# Mutating a nanobody against a peptidylprolyl isomerase

The target is a eukaryotic peptidylprolyl isomerase: MGVTKTIIKEGSGEKPKPGQTVVIEYTGWLKDASKSDKKGNKFDSSVGRGDFEVKIGVGQVIRGWDEGVTQMRVGEKATLDISRLNSPGTDSMPSDFGYGARGFPGHIPANADLMFDVELKDLK

The starting nanobody, numbered sequentially along its chain, is: QLQLVESGGGLVQAGGSMRLSCAASRNFGNYLVGWHRQAPGKQRELVAKILDGETDYADSVKGRFTISRDNTKNTVYLQMNSLKVEDTAVYYCAAFDGMKWDSYWGQGTQVTVSS

All structures and binding changes described here are computed predictions, not experimental observations.

## 1. A95E+F96A

A95E+F96A is predicted to impair binding relative to the starting design, our first incumbent. Both positions lie in the binder's CDR3, where A95 only grazes target F104 while F96 sits against target F43, G103, F104 and I108. The mutant cannot be placed on the target with confidence. Taking a ring out of that hydrophobic cluster is a likely cause, although the new charge next door may contribute.

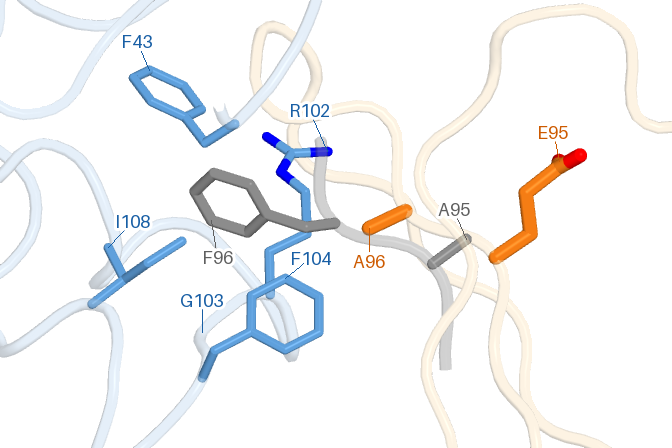
A95E+F96A is shown near target F43, G103, F104 and I108, with old side chains in gray, new ones in orange and target residues in blue. The close-ups each come from a single predicted structure, whose polar contacts are dashed; the text counts only contacts that most of the models share.

## 2. G98R+W101D

G98R+W101D is expected to hurt. In the incumbent's CDR3, the G98 backbone hydrogen-bonds to target D44. Binder W101 lies against target L30, F43, I108, A110 and L114 and hydrogen-bonds to the backbone of target G103, P109 and A110. No reliable pose emerges for the mutant. A small carboxylate seems a poor replacement for an indole in such oily surroundings, but this pair cannot tell us what the arginine does.

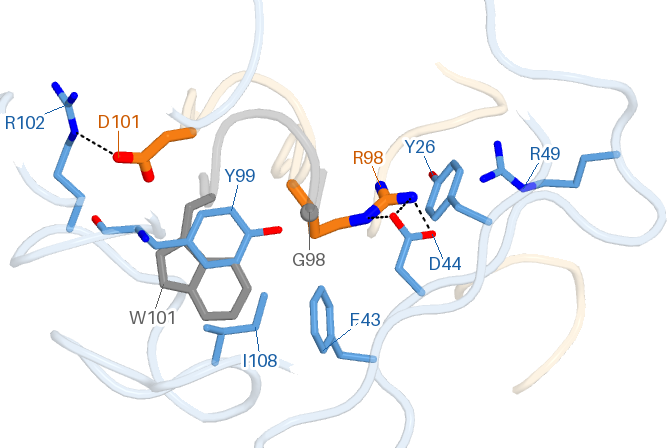
G98R+W101D is drawn with target residues including F43, D44, R49 and I108.

## 3. F96L+W101P

By the score, F96L+W101P is inferior to the incumbent. It removes both CDR3 aromatics that touch target F43 and I108, and the binding mode becomes uncertain. Leucine stays hydrophobic but offers less surface, while proline gives up the indole and the backbone NH and constrains the loop. Either change could be responsible.

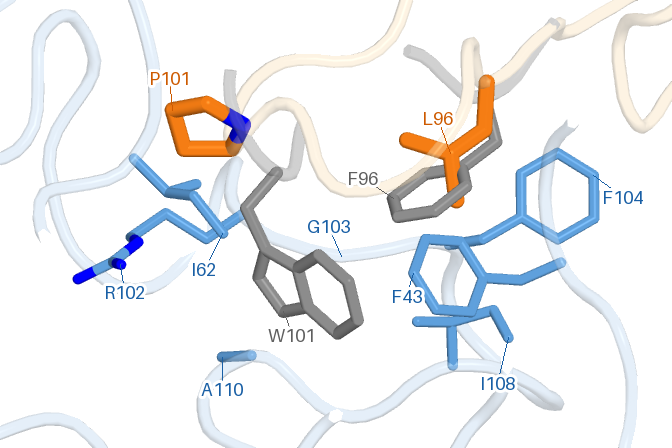
F96L+W101P is laid onto the earlier design's pose, beside target F43, F104, I108 and A110.

## 4. L32I+L51Y

L32I+L51Y is predicted to be harmless but no real help, so the starting design stays. In CDR1, isoleucine keeps the leucine's contacts with target F104 and I108. In CDR2, position 51 trades packing against target K42 and F43 for hydrogen bonds to target D44 and the S45 backbone. Among other shifts, binder D52 loses its salt bridge to target K42, and binder D97 no longer sits near the like charge of target D44. Gains and losses may simply cancel.

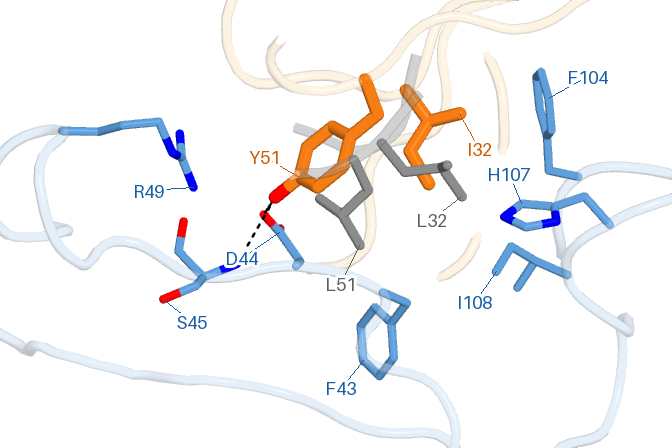
L32I+L51Y appears with target F43, D44, S45, F104 and I108.

## 5. L51Q+D102E

The L51Q+D102E mutant is predicted to bind much more tightly and becomes the incumbent. Where the binder's leucine rested on target K42 and F43, glutamine hydrogen-bonds to target D44 and the F43 backbone. Its neighbour D52 switches its salt bridge from target K42 to target R49, though it also comes near the negative charge of D44. In CDR3, D102 lay against target A101, whereas E102 only brushes target A101, R102 and G103.

An amide plausibly suits the polar groups along this target strand. Still, the two mutations are never separated, and Y51 also bonded to target D44 without a net gain, so that bond alone is an unlikely explanation.

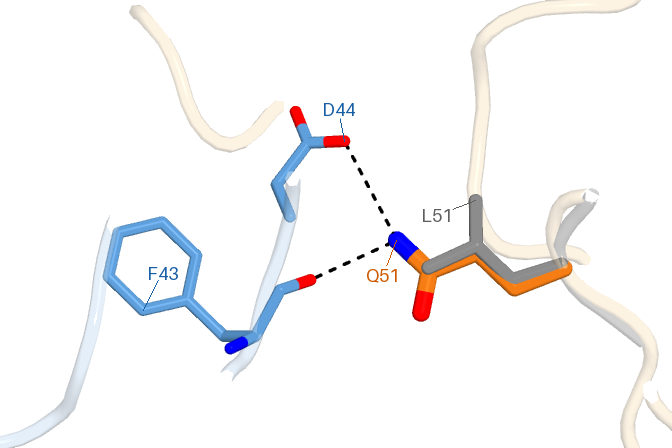
L51Q is shown by target F43 and D44, with the old binder laid onto the new pose.

## 6. N30S+S103G

N30S+S103G is predicted to be very harmful. In the incumbent, N30 of CDR1 leans on target R49 and bonds to it through its own backbone, while S103 of CDR3 hydrogen-bonds to the main chain of target A101 and G103. The mutant has no trustworthy pose. Glycine removes the hydroxyl and may loosen the loop, though the shorter side chain at position 30 could share the blame.

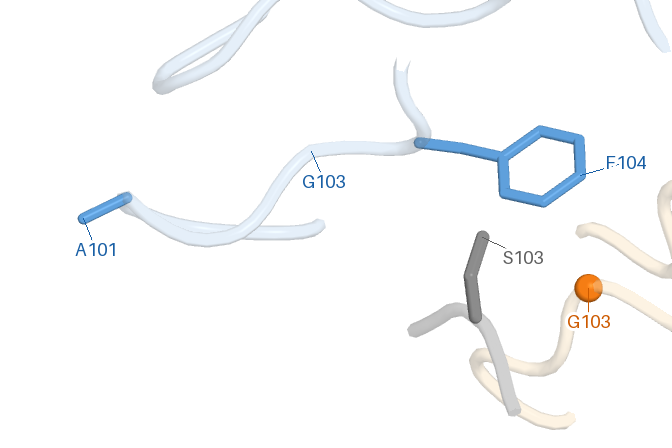
The binder's S103G is drawn next to target A101, G103 and F104.

## 7. G34M

G34M is far inferior by the score. This CDR1 glycine makes only glancing contact with target F104, and with methionine in its place the complex is no longer confidently modelled. The light contact need not mean there is spare room. Several binder residues already surround the F104 ring, and a long side chain here probably intrudes on its space.

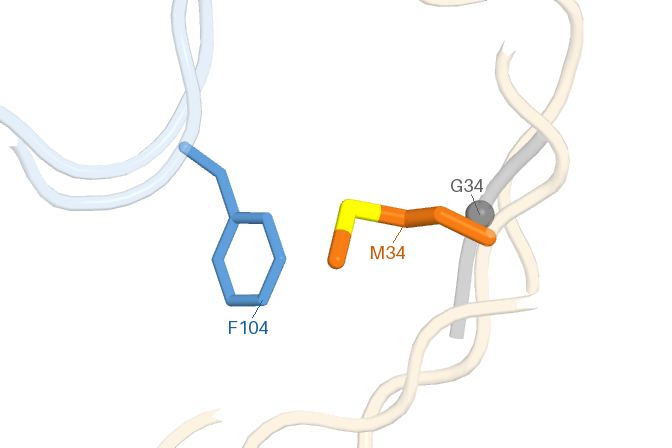
G34M is shown with target F104.

## 8. V33Y+G98R

V33Y+G98R is predicted to improve binding, and both mutations are carried forward. Position 33 in CDR1 hardly touches target F104 as either valine or tyrosine. Binder G98, by now only skimming target F43 and I62, becomes an arginine that lies against target F43 and D44 and forms a salt bridge with D44.

There are apparent costs: R98 approaches the positive target R49, binder Q51 loses its bond to D44, and binder M99 and W101 each lose a contact. The salt bridge is the most visible reason for the gain, but an indirect effect of Y33 cannot be excluded. The result also suggests that W101D was the liability in mutant 2.

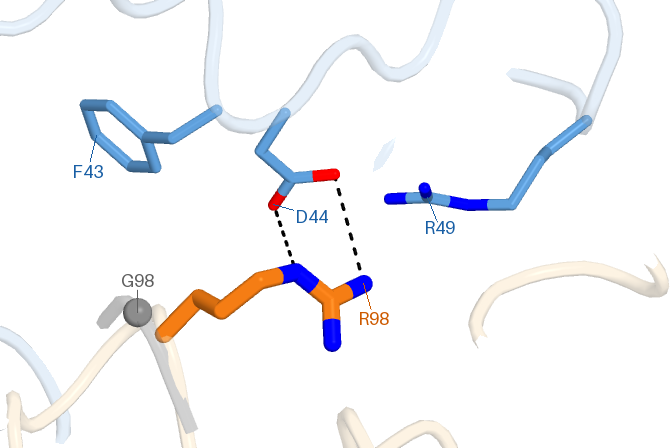
G98R is drawn among target F43, D44 and R49.

## 9. S103D

S103D is expected to hurt badly. The binder's serine fits against target A101 and R102 and hydrogen-bonds to the backbone of target A101 and G103. With aspartate, no dependable pose is found. A larger, charged group is probably hard to accommodate so near the target's main chain, and it cannot donate a hydrogen bond as the hydroxyl can.

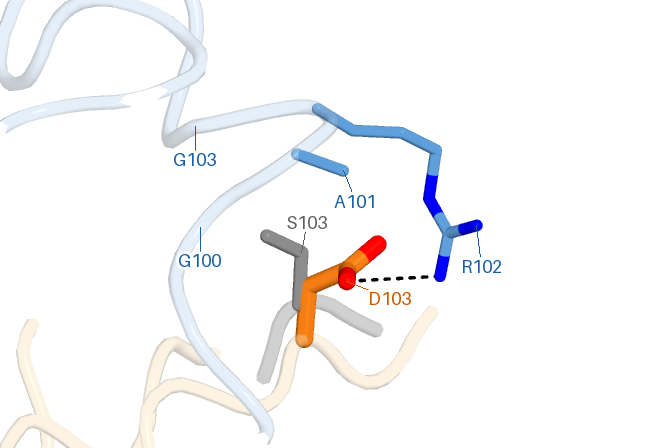
S103D appears alongside target G100, A101, R102 and G103.

## 10. W101M+E102R

With W101M+E102R, the nanobody is predicted to bind far more weakly. Methionine still reaches target I108 and L114 and adds I62 and L85. However, it gives up the tryptophan's contacts with target L30, F43 and A112, along with the hydrogen bonds to the P109 and A110 backbone. Binder position 102 moves from brushing target A101 to resting on target G100. Hydrophobicity alone seems insufficient at position 101, though the adjacent charge reversal may also matter.

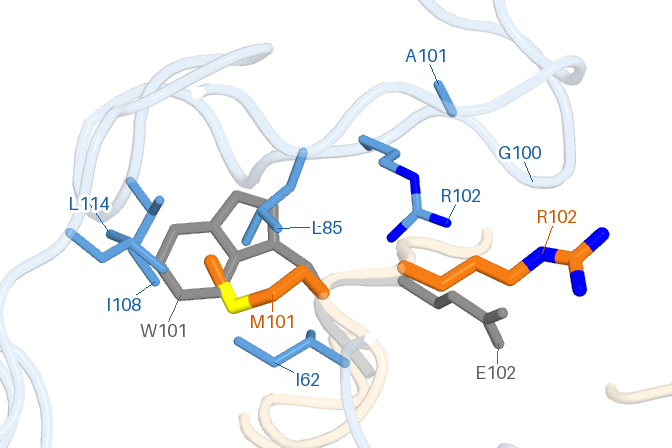
W101M+E102R is shown with target I62, L85, G100, A101, I108 and L114.

## 11. D52G

D52G is predicted to impair binding severely. The CDR2 aspartate lies against target R49 and forms a salt bridge with it, whereas glycine makes no lasting contact. Binder Q51 regains its bond to target D44, but binder S103 loses its hold on target A101. The pairing with R49 appears to be worth much more than any relief from having two acids close together, and glycine may also make the loop more mobile.

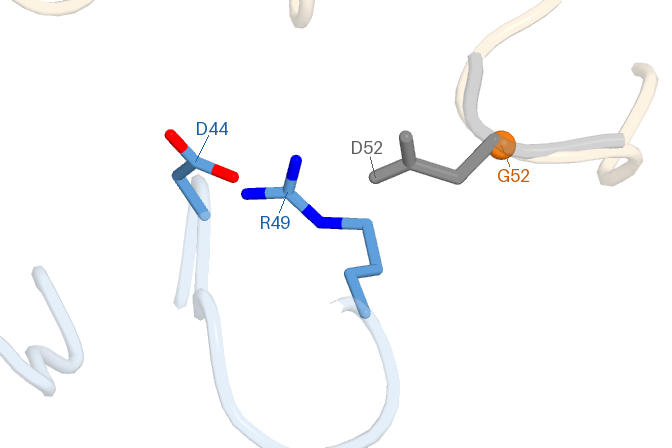
D52G is drawn with target D44 and R49.

## 12. F96W

The score makes F96W far inferior to the incumbent. The binder's phenylalanine nestles against target G103, F104 and I108, and the tryptophan mutant cannot be docked with confidence. Alanine and leucine also fared poorly here, albeit with partner mutations, so the site seems to select for the size and shape of a phenyl ring.

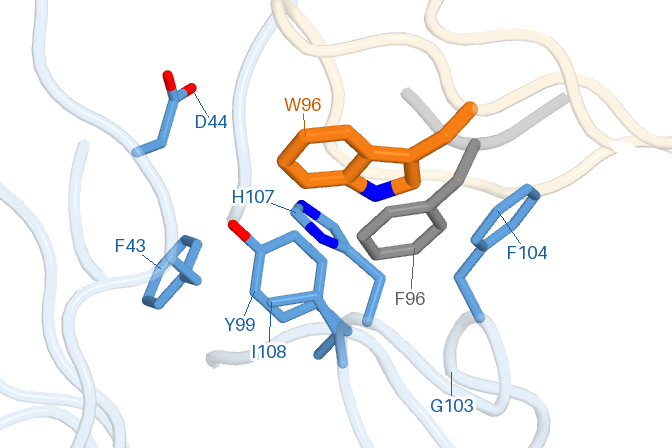
F96W is shown amid target F43, G103, F104, H107 and I108.

## 13. S103F

S103F is predicted to be strongly harmful. A bulky ring replaces the serine that bonds to the backbone of target A101 and G103, and no convincing pose remains. Taken with aspartate and, less cleanly, glycine, this suggests that the position needs both small size and a hydroxyl.

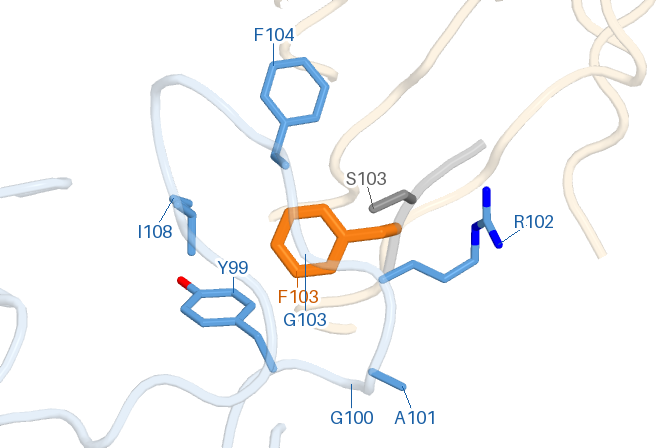
S103F is drawn by target residues Y99 through F104, with I108.

## 14. A94L

A94L is expected to help, and this mutant takes over as the incumbent. The CDR3 position contacts target F104 both before and after, and binder K49 now touches that ring too. The contacts otherwise look the same. A reasonable inference is that leucine fills space that alanine left empty, enclosing the ring more completely.

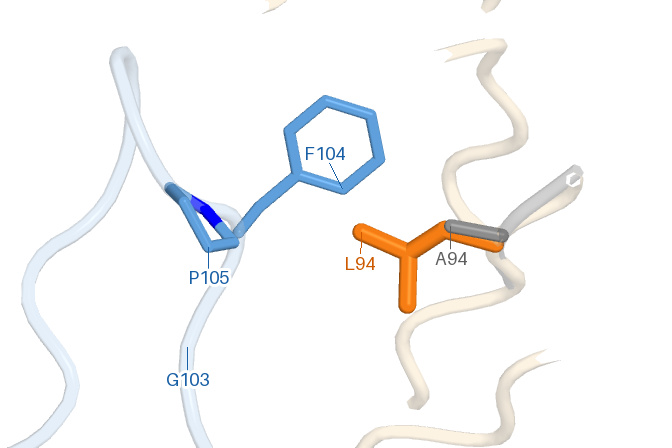
A94L appears next to target G103, F104 and P105.

## 15. W101P

W101P is predicted to impair binding greatly. In the incumbent, the tryptophan touches target L30, F43, R84, I108 and L114 and bonds to the backbone of target P109 and A110. The proline mutant yields no reliable complex. Unlike mutant 3, this one isolates the substitution, although it cannot distinguish loss of the indole from distortion of CDR3.

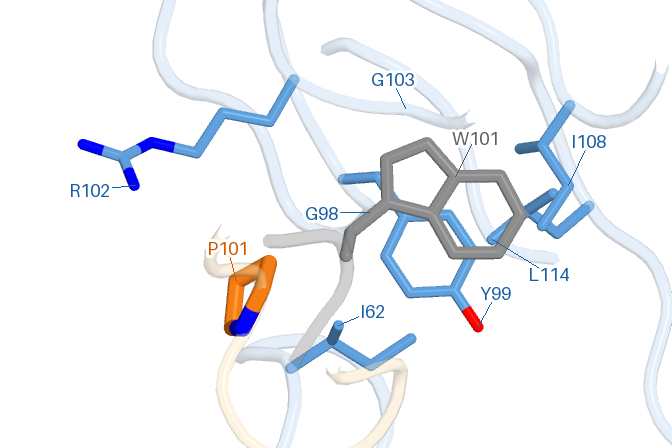
W101P is shown with target residues including I62, G103, I108 and L114.

## 16. G34A+L94Y

G34A+L94Y is expected to hurt considerably. Binder L94 presses against target F104, binder G34 just reaches it, and enlarging both leaves the pose unresolved. Overcrowding around the ring would fit the G34M result, but we cannot say whether the added methyl, the tyrosine or both are at fault.

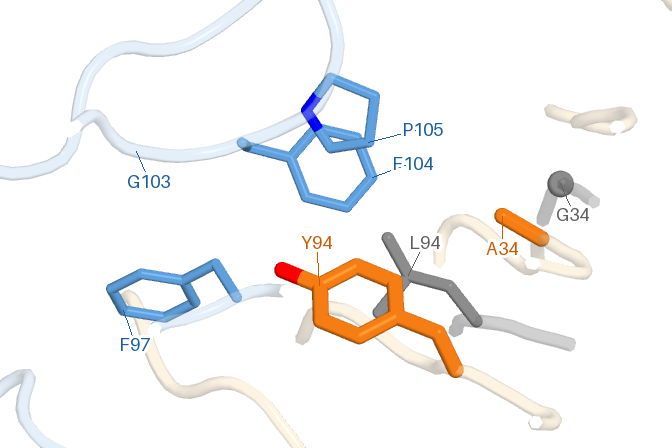
G34A+L94Y is drawn with target F97, G103, F104 and P105.

## 17. L32D

The L32D mutant is predicted to bind much more weakly. Like the CDR1 leucine it replaces, aspartate contacts target F104, and it even adds a hydrogen bond to target H107. Elsewhere, binder R44, S103 and W105 lose interactions with target Y99, R102 and G100, respectively. The new bond probably cannot repay the cost of stripping water from a carboxylate beside an aromatic ring. Nonpolar isoleucine, by comparison, was tolerated in mutant 4.

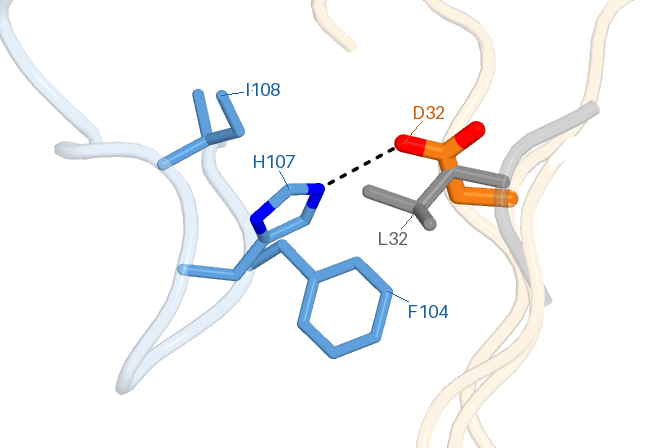
L32D is shown near target F104, H107 and I108.

## What the target wants from a binder

The best design is mutant 14, which carries V33Y+L51Q+A94L+G98R+D102E relative to the start. It is far superior to the start by the score, and its interface is confidently modelled.

Its sequence is: QLQLVESGGGLVQAGGSMRLSCAASRNFGNYLYGWHRQAPGKQRELVAKIQDGETDYADSVKGRFTISRDNTKNTVYLQMNSLKVEDTAVYYCLAFDRMKWESYWGQGTQVTVSS

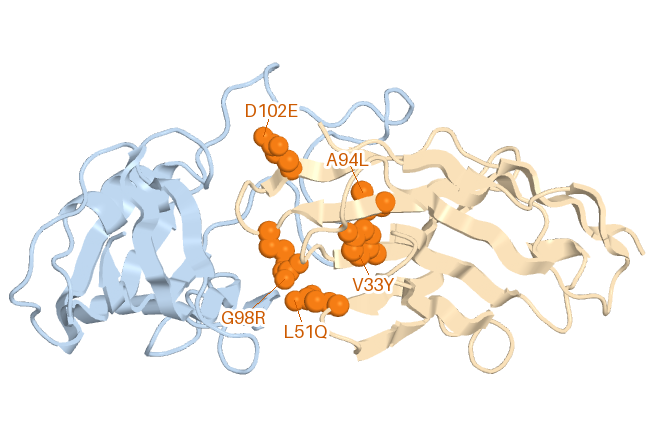
The whole final complex shows the target in pale blue and the binder in pale orange, with side chains that differ from the start as orange spheres.

The predictions favor a snug, largely nonpolar socket for target F104, built from binder L32, H36, L46, K49, L94 and F96. They prefer an aliphatic residue at 32, glycine at 34, leucine over alanine at 94 and phenylalanine at 96. A second anchor is binder W101, which combines broad hydrophobic contact with hydrogen bonds to the target backbone. Binder M99 sits among target Y26, F52, W65 and F116, although no mutant tests it.

Around these anchors, the predictions favor matched polar groups: an acid at binder 52 for target R49, and serine at binder 103 against the backbone of the target's A101–G103 loop. Glutamine at binder 51 and arginine at 98 appear to suit target F43 and D44, with the caveat that each arrived with a partner mutation. The changes to avoid, by the same predictions, are charge or excess bulk in the F104 socket, loss of the acid at 52, and replacement of binder F96, W101 or S103.